The target is an S1 motif domain-containing protein from Odoribacter.

Target sequence: MKGFEICINDAAPIVAMTDSLVTLIISVGYADGDDMHIGGMDSKSNHLIWMNKKMSLGDKIKVRVREIDIASPLHMRYPSDREEMKKEYYKLKKKLEEEGKL

Starting nanobody, numbered sequentially along the chain: DVQLQESGGGSVQAGGSLTLSCTASGLVSRIFSSGWYRQAPGKERELIATIVLFAITKYKDSVQGRFIITRDNTGDNTKSTVTLQMNRLKPEDTAVYYCNTWSFKRYTETWGQGTRVTVSS

The two are predicted to dock like this:
């Protein structure tokens, strides 16, 4: 699927891909400060985040649109629905109980 | 953080139109997505329209072509209003409509209190 390959200051690339929408947001301006967001949404309307970074003067960002097979690990995943959030909570709880960590 | 204020609900005859509004205040420049959900009596809440940033929209099939979601910032980027224009309304559209927003900075979701829409035959 199409996605982003993103290199920040010549570091190892972050590869972002979903079945719906991938976005790169870079903002410079007033009250909120300077931020970079690598994220998106999947077809189930979950919010996907690979990275949020505070931008510094002199930062260099290289972006390439490419065919991606396997995305980089997510930093965060947020369901957009309370019922889905409950499902993710109970799924994690069950996994920890099976592993003996609860 | 943002605070949401919904308006525009009410009663309308089938075939009519309504406009719902959801105004966010606070840290609105970090809103990644906004959406409209609805919950009819005895049914689960469903996502019917999403807008990412200001232009990238997605609709549930049951409202595609009848509903239009838009977003505008005002007040020197201190307020953001998400609008749902609902056209050719059907009795099946009768529900409580909720707006929400999701912020990519704080990973927070904020919900409106709900707006009742009634469509008469």

Nothing here is measured: all structures and outcomes are computed predictions.

## Trial 1: CDR1

F32Y adds a hydroxyl to the binder's Phe32, whose contacts are unknown because the starting design has no reliable pose. Incorporating F32Y is predicted to boost affinity, and this variant becomes the baseline. Tyr32 hydrogen-bonds to the target's Thr23 and packs against Thr23, Ile25, His37, Gly40, Met41 and His47. The hydroxyl probably fixes the ring's position on these partly polar strands.

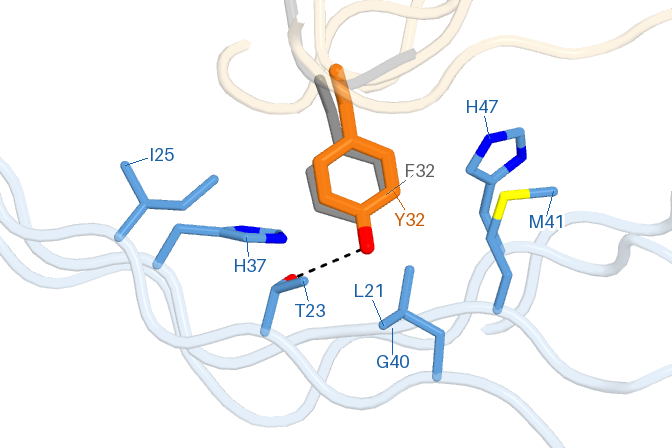
F32Y near target Thr23, Ile25 and His47, with the old side chain gray, the new one orange and target residues blue. Dashes in these pictures mark polar contacts in a single prediction; the text follows the consensus of the predictions, so the two can differ.

## Trial 2: CDR2 and CDR3

V52L, F104E and K105H come together. Val52 rests on target Leu21. Phe104 lies against Ile25 and His37, its backbone hydrogen-bonding to Asn52, while Lys105 engages Asp35 and the backbone of Asp32. In predicted binding, the variant is impaired. No reliable pose emerges, perhaps because CDR3 turns more negative beside the target's aspartates.

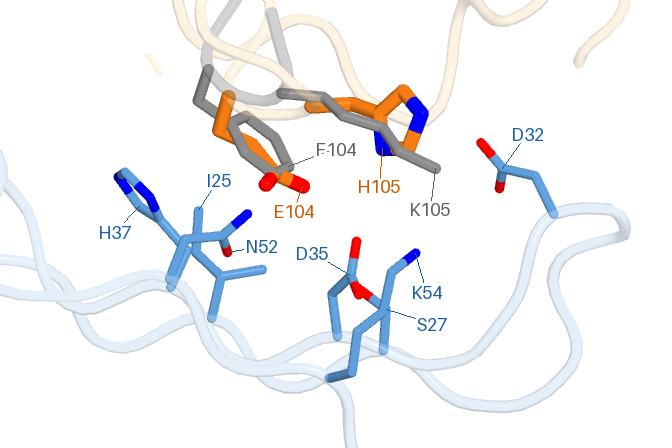
F104E and K105H near target Ile25, Asp32, Asp35 and His37.

## Trial 3: All three loops

S33G, L53I and F104Y alter Ser33, which hydrogen-bonds to target His47, and Leu53 and Phe104, which both touch Ile25. Against the target, they make for a far worse binder in the model. The pose is uncertain. Glycine cannot supply serine's hydroxyl, a plausible cost, though the substitutions cannot be separated.

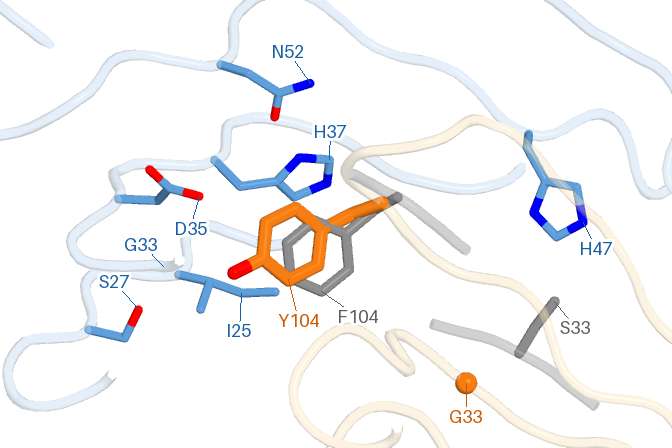
F104Y and S33G near target Ile25, His37 and His47.

## Trial 4: CDR1 and CDR3

S29T, Y32N, F104L and Y107R are combined. Ser29 only grazes target Tyr30, Tyr32 and Phe104 share Ile25 and His37, and Tyr107 contacts Ile49, Asn52 and Met76. As a result of these substitutions, much predicted affinity is lost. The model finds no convincing placement, probably because so much aromatic packing surface disappears at once.

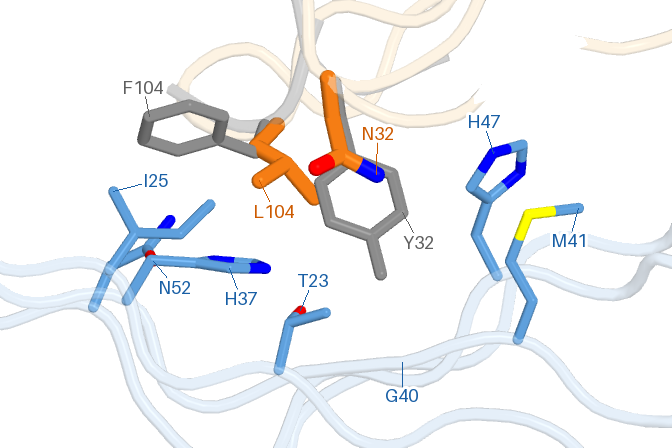
Y32N and F104L overlaid on the earlier design's pose, near target Thr23, Ile25 and His37.

## Trial 5: Positions 32, 104 and 109

Y32R, F104L and E109Q replace the rings on target Ile25 and His37, along with the glutamate paired with Arg82. Compared with the baseline, they are predicted to reduce affinity sharply. No dependable contacts can be assigned. Flexible, charged arginine may fit the tyrosine's site poorly, and glutamine cannot form a salt bridge.

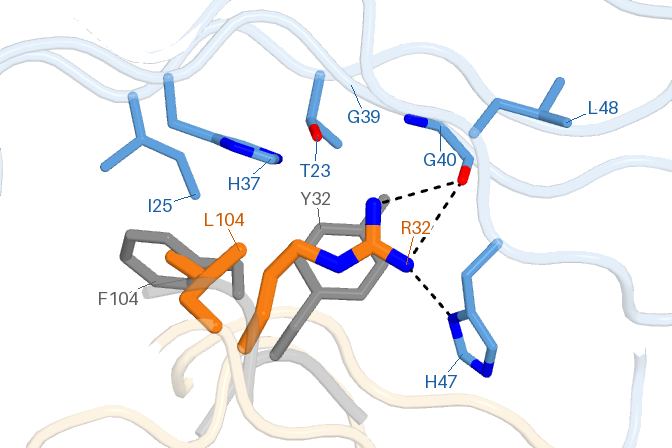
Y32R and F104L near target Thr23, Ile25 and His37.

## Trial 6: CDR2

I56F changes a residue that packs against target Leu21. Incorporating I56F is expected to boost affinity, so it joins F32Y in the baseline. Phe56 keeps the same partner, and its broad ring may cover the leucine better. Elsewhere, the binder's Lys58 gains a hydrogen bond to target Ser45, while Tyr32 loses contact with Met41.

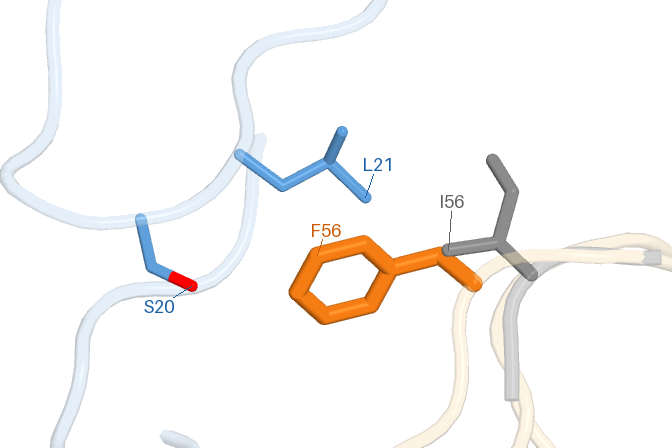
I56F beside target Ser20 and Leu21.

## Trial 7: All three loops

This trial combines L27A, L53M, F56Y and Y107N. Leu27 brushes target Asp32, Leu53 touches Ile25, Phe56 covers Leu21, and Tyr107 now rests on Ile49, Met76 and Tyr78. Binding-wise, the variant is modelled as impaired.

Ala27 makes no lasting contact, while Met53 and Tyr56 keep their partners. Tyr56 adds a hydrogen bond to target Ser20 and Asn107 one to Tyr78, but Lys58 loses its bond to Ser45. Asn107 also gives up Ile49 and Met76, suggesting that the new polar contacts do not repay the lost hydrophobic packing.

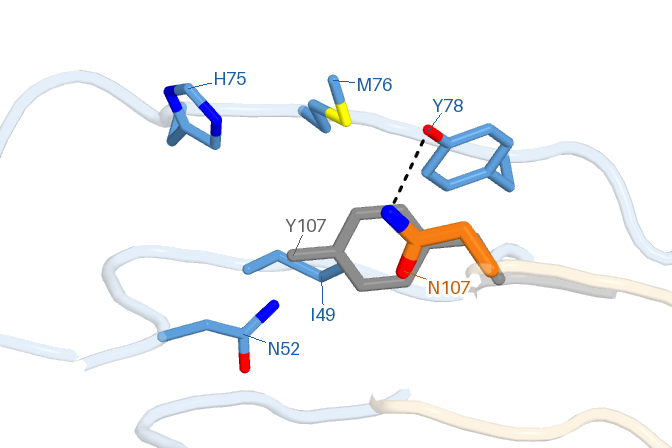
Y107N near target Ile49, Met76 and Tyr78.

## Trial 8: Positions 32, 56 and 104

Y32L, F56I and F104Y affect the tyrosine bonded to target Thr23, the ring on Leu21 and the ring on Ile25 and His37. Against the target, they make for a much worse predicted binder, with no reliable pose. Leucine lacks both ring and hydroxyl, and F56I undoes an earlier gain, so both probably contribute.

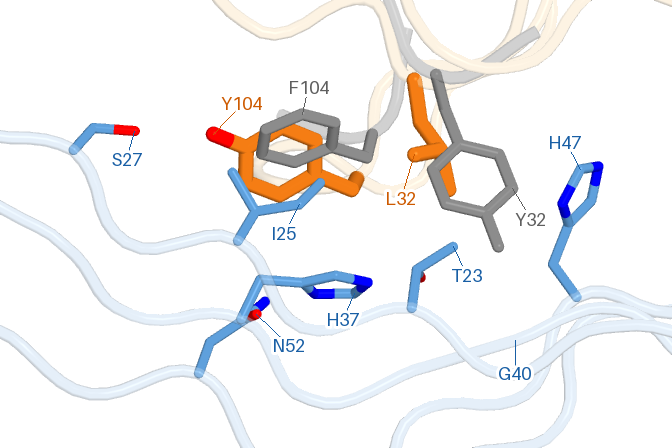
Y32L and F104Y near target Thr23, Ile25 and His37.

## Trial 9: CDR3

Y107F removes the hydroxyl from the ring lying on target Ile49, Met76 and Tyr78. As a result, predicted affinity is neither appreciably gained nor lost, and the baseline keeps tyrosine. Phe107 retains those contacts and adds Asn52, while the binder's Ser29 loses a hydrogen bond to target Asp32. The ring seems to matter more than its hydroxyl here.

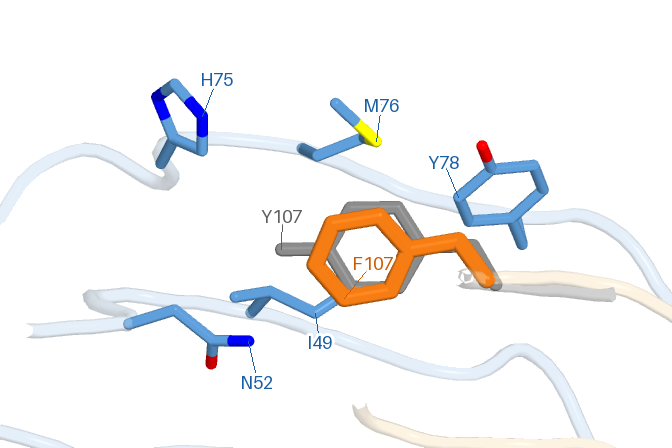
Y107F near target Ile49, Asn52, Met76 and Tyr78.

## Trial 10: Positions 33, 107 and 109

S33H, Y107M and E109W change the serine bonded to target His47, the ring on Ile49, Met76 and Tyr78, and a glutamate currently without a stable partner. Compared with the baseline, they are predicted to reduce affinity greatly. The pose becomes uncertain. Added bulk at position 33 or 109, or the missing ring at 107, could be responsible.

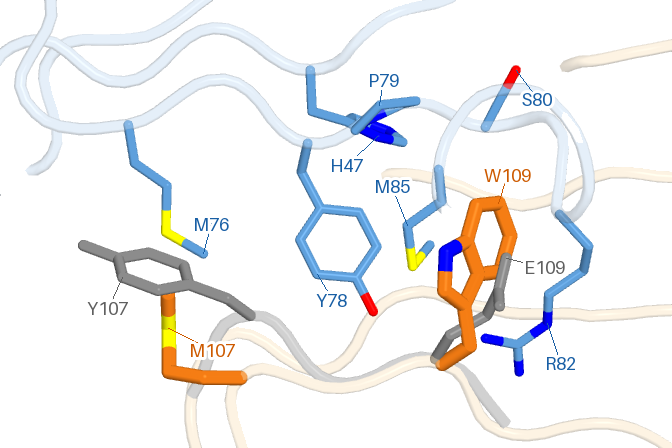
E109W and Y107M overlaid on the earlier design's pose, near target Met76, Tyr78 and Arg82.

## Trial 11: CDR1 and CDR3

V28I, S103D, F104K and R106K come together. Of the old residues, only Phe104 contacts the target consistently, at Ile25 and His37. Incorporating them is predicted to boost affinity greatly, and all enter the baseline.

Lys104 keeps that packing, presumably through its hydrocarbon stem, and its backbone hydrogen-bonds to target Asn52. The other new residues make no stable contact. The binder's Tyr107 shifts from Tyr78 to His75, while Glu109 now packs against Tyr78 and hydrogen-bonds to it. CDR3 may be better seated, but no single substitution can take the credit.

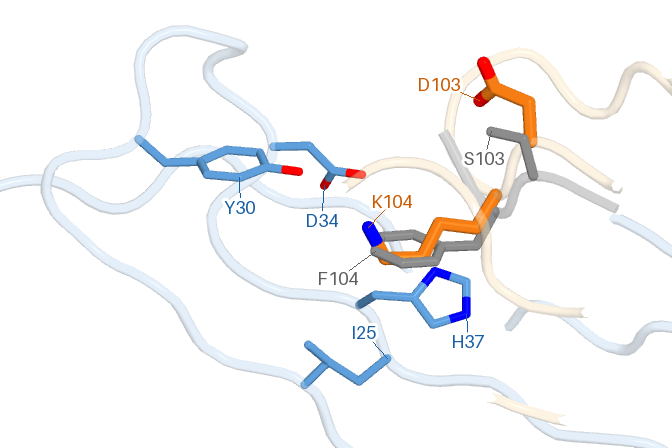
F104K and S103D near target Ile25, Tyr30, Asp34 and His37.

## Trial 12: All three loops

S34A, A55S and E109D alter two residues without lasting target contacts and shorten the glutamate on target Tyr78. In predicted binding, the variant is improved, and it becomes the baseline. Asp109 preserves the Tyr78 interactions, and Ala34 and Ser55 stay unengaged. Lys105 gains a salt bridge to target Asp32, which may help, although the contacts do not reveal which substitution brings it about.

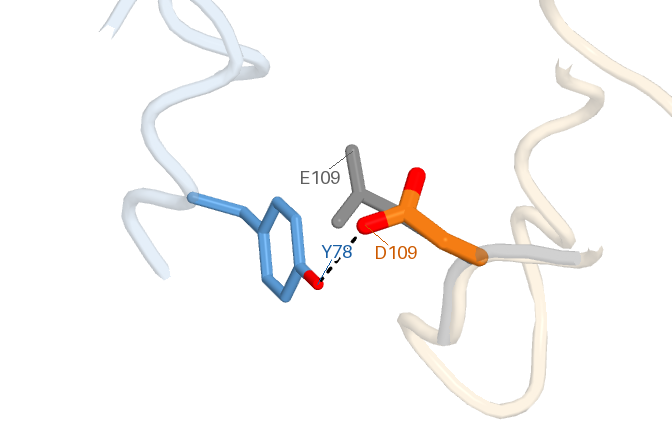
E109D beside target Tyr78.

## Trial 13: Positions 32, 33, 56 and 107

Y32V, S33H, F56L and Y107L replace the residues on target Thr23, His47 and Leu21, plus Tyr107, which now hydrogen-bonds to Asn52 and His75. Against the target, they make for a far worse binder in the model, with no credible pose. Smaller aliphatic side chains probably cannot reproduce the rings' packing, and they lack the tyrosines' hydroxyls.

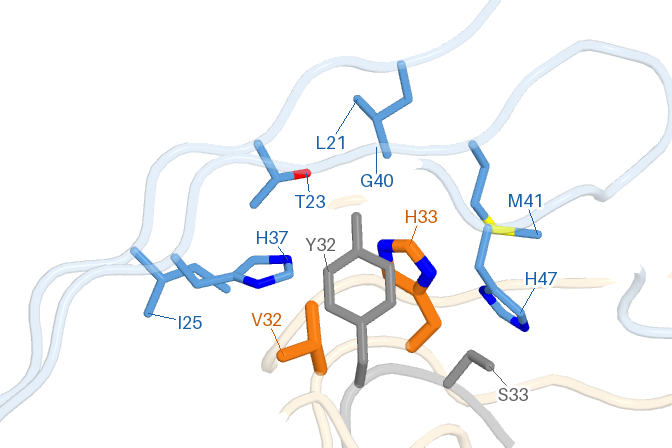
Y32V and S33H near target Thr23, Ile25 and His47.

## Trial 14: CDR2 and CDR3

T50F, K58R and D109E are combined. Thr50 and Lys58 pack against target Met41, Lys58 also contacts Ser45 and hydrogen-bonds to the Ser43 backbone, and Asp109 holds Tyr78. As a result of these substitutions, much computed affinity is lost.

Phe50 still touches Met41, but Arg58 merely skims Ser20 and Ser43. Glu109 trades Tyr78 for a salt bridge with Arg82, and Tyr32 loses Gly40. The larger side chains may disturb a close fit around the target's Met41.

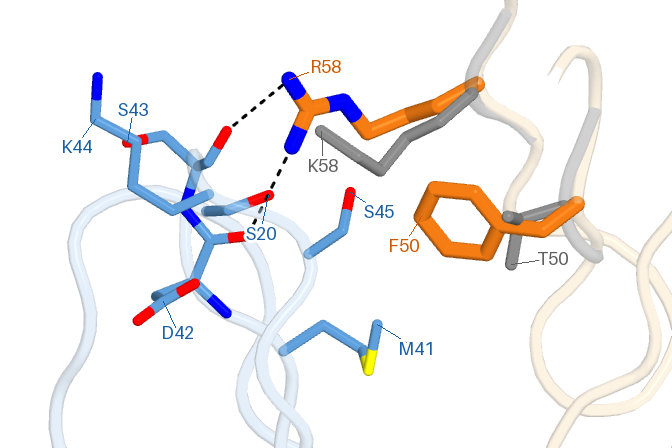
K58R and T50F near target Met41, Ser43 and Ser45.

## Trial 15: Position 30

R30I replaces the arginine that forms a salt bridge with target Asp32. Compared with the baseline, R30I is predicted to reduce affinity sharply. Ile30 only grazes target Tyr30, while Phe56 picks up Ser20 and the binder's Tyr32 loses Gly40. As the only substitution, it points to the lost charge pair as the likely cause.

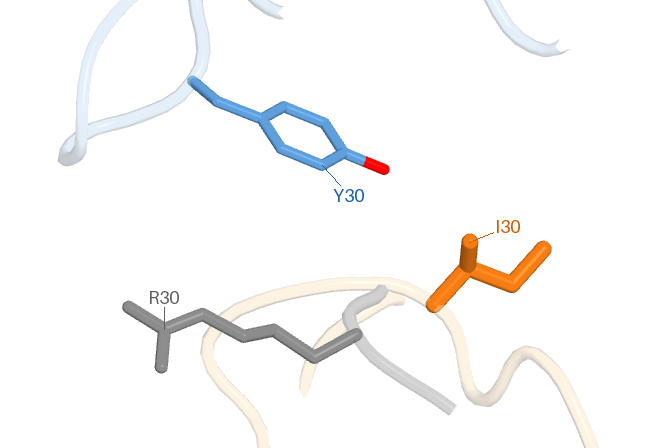
R30I near target Tyr30, with the old binder overlaid on the new pose.

## Trial 16: Position 33

S33Y enlarges the serine that hydrogen-bonds to target His47. Incorporating S33Y is expected to reduce affinity greatly, and no reliable pose remains. Tyrosine also has a hydroxyl, but holds it much farther out. Together with the glycine and histidine variants, this suggests the site needs a side chain both small and polar.

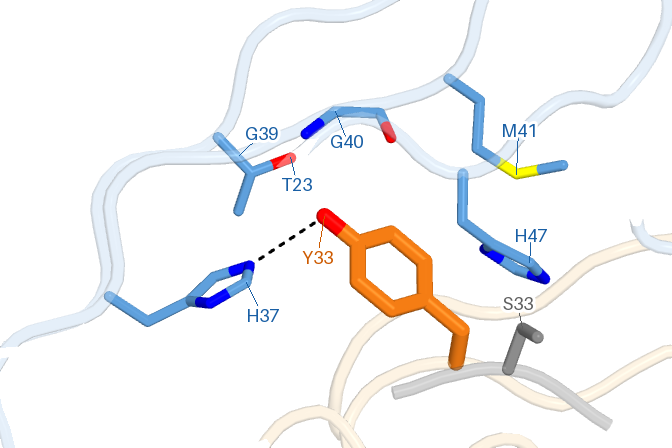
S33Y near target His37, Met41 and His47.

## Trial 17: CDR2 and CDR3

L53S, K105G and D109P change the leucine on target Ile25, the aspartate on Tyr78, and the lysine that pairs with Asp32 and Asp35 despite lying near the like-charged Lys54. Binding-wise, the variant is modelled as severely impaired. Its placement is uncertain. Each substitution removes a contacting group, and glycine and proline may also reshape CDR3.

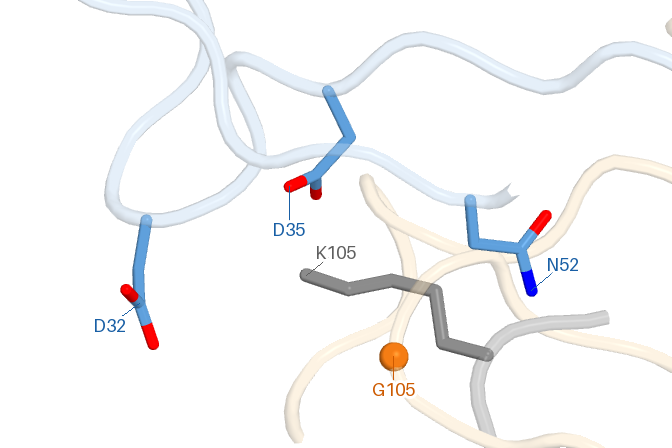
K105G near target Asp32, Asp35 and Asn52.

## The resulting design

The best design comes from trial 12 and carries V28I, F32Y, S34A, A55S, I56F, S103D, F104K, R106K and E109D. It has a confidently modelled interface and is predicted to bind far better than the start.

Final sequence: DVQLQESGGGSVQAGGSLTLSCTASGLISRIYSAGWYRQAPGKERELIATIVLFSFTKYKDSVQGRFIITRDNTGDNTKSTVTLQMNRLKPEDTAVYYCNTWDKKKYTDTWGQGTRVTVSS

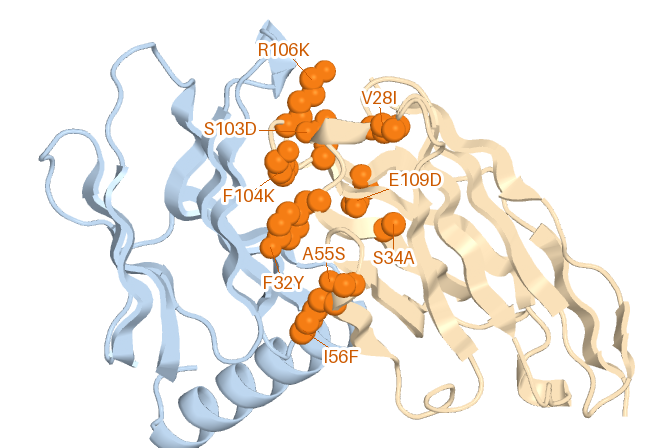
The final complex, with the target pale blue, the binder pale orange and side chains that differ from the start as orange spheres.

## What this target wants

Against the target's strands, the predictions favor tyrosine at binder position 32 for Thr23 and its neighbors, serine at 33 for His47, and phenylalanine at 56 over Leu21. Position 107 appears to need a ring on Ile49 and Met76, whereas lysine serves at 104 on Ile25 and His37. Arg30 and Lys105 supply positive charge to the target's Asp32, with Lys105 also reaching Asp35.

The binder's Thr50, Val52, Leu53, Lys58 and Asp109 add packing, though none is tested alone. Unvaried framework residues contribute salt bridges, Glu44 to target Lys86 and Lys60 to Glu83, and Trp102 in CDR3 rests on His47, Ile49 and Tyr78.

The predictions argue most directly against bulk at position 33 and loss of the charge at 30. Combined substitutions also caution against removing the rings at 32, 56 and 107, neutralizing Lys105, or crowding the target's Met41.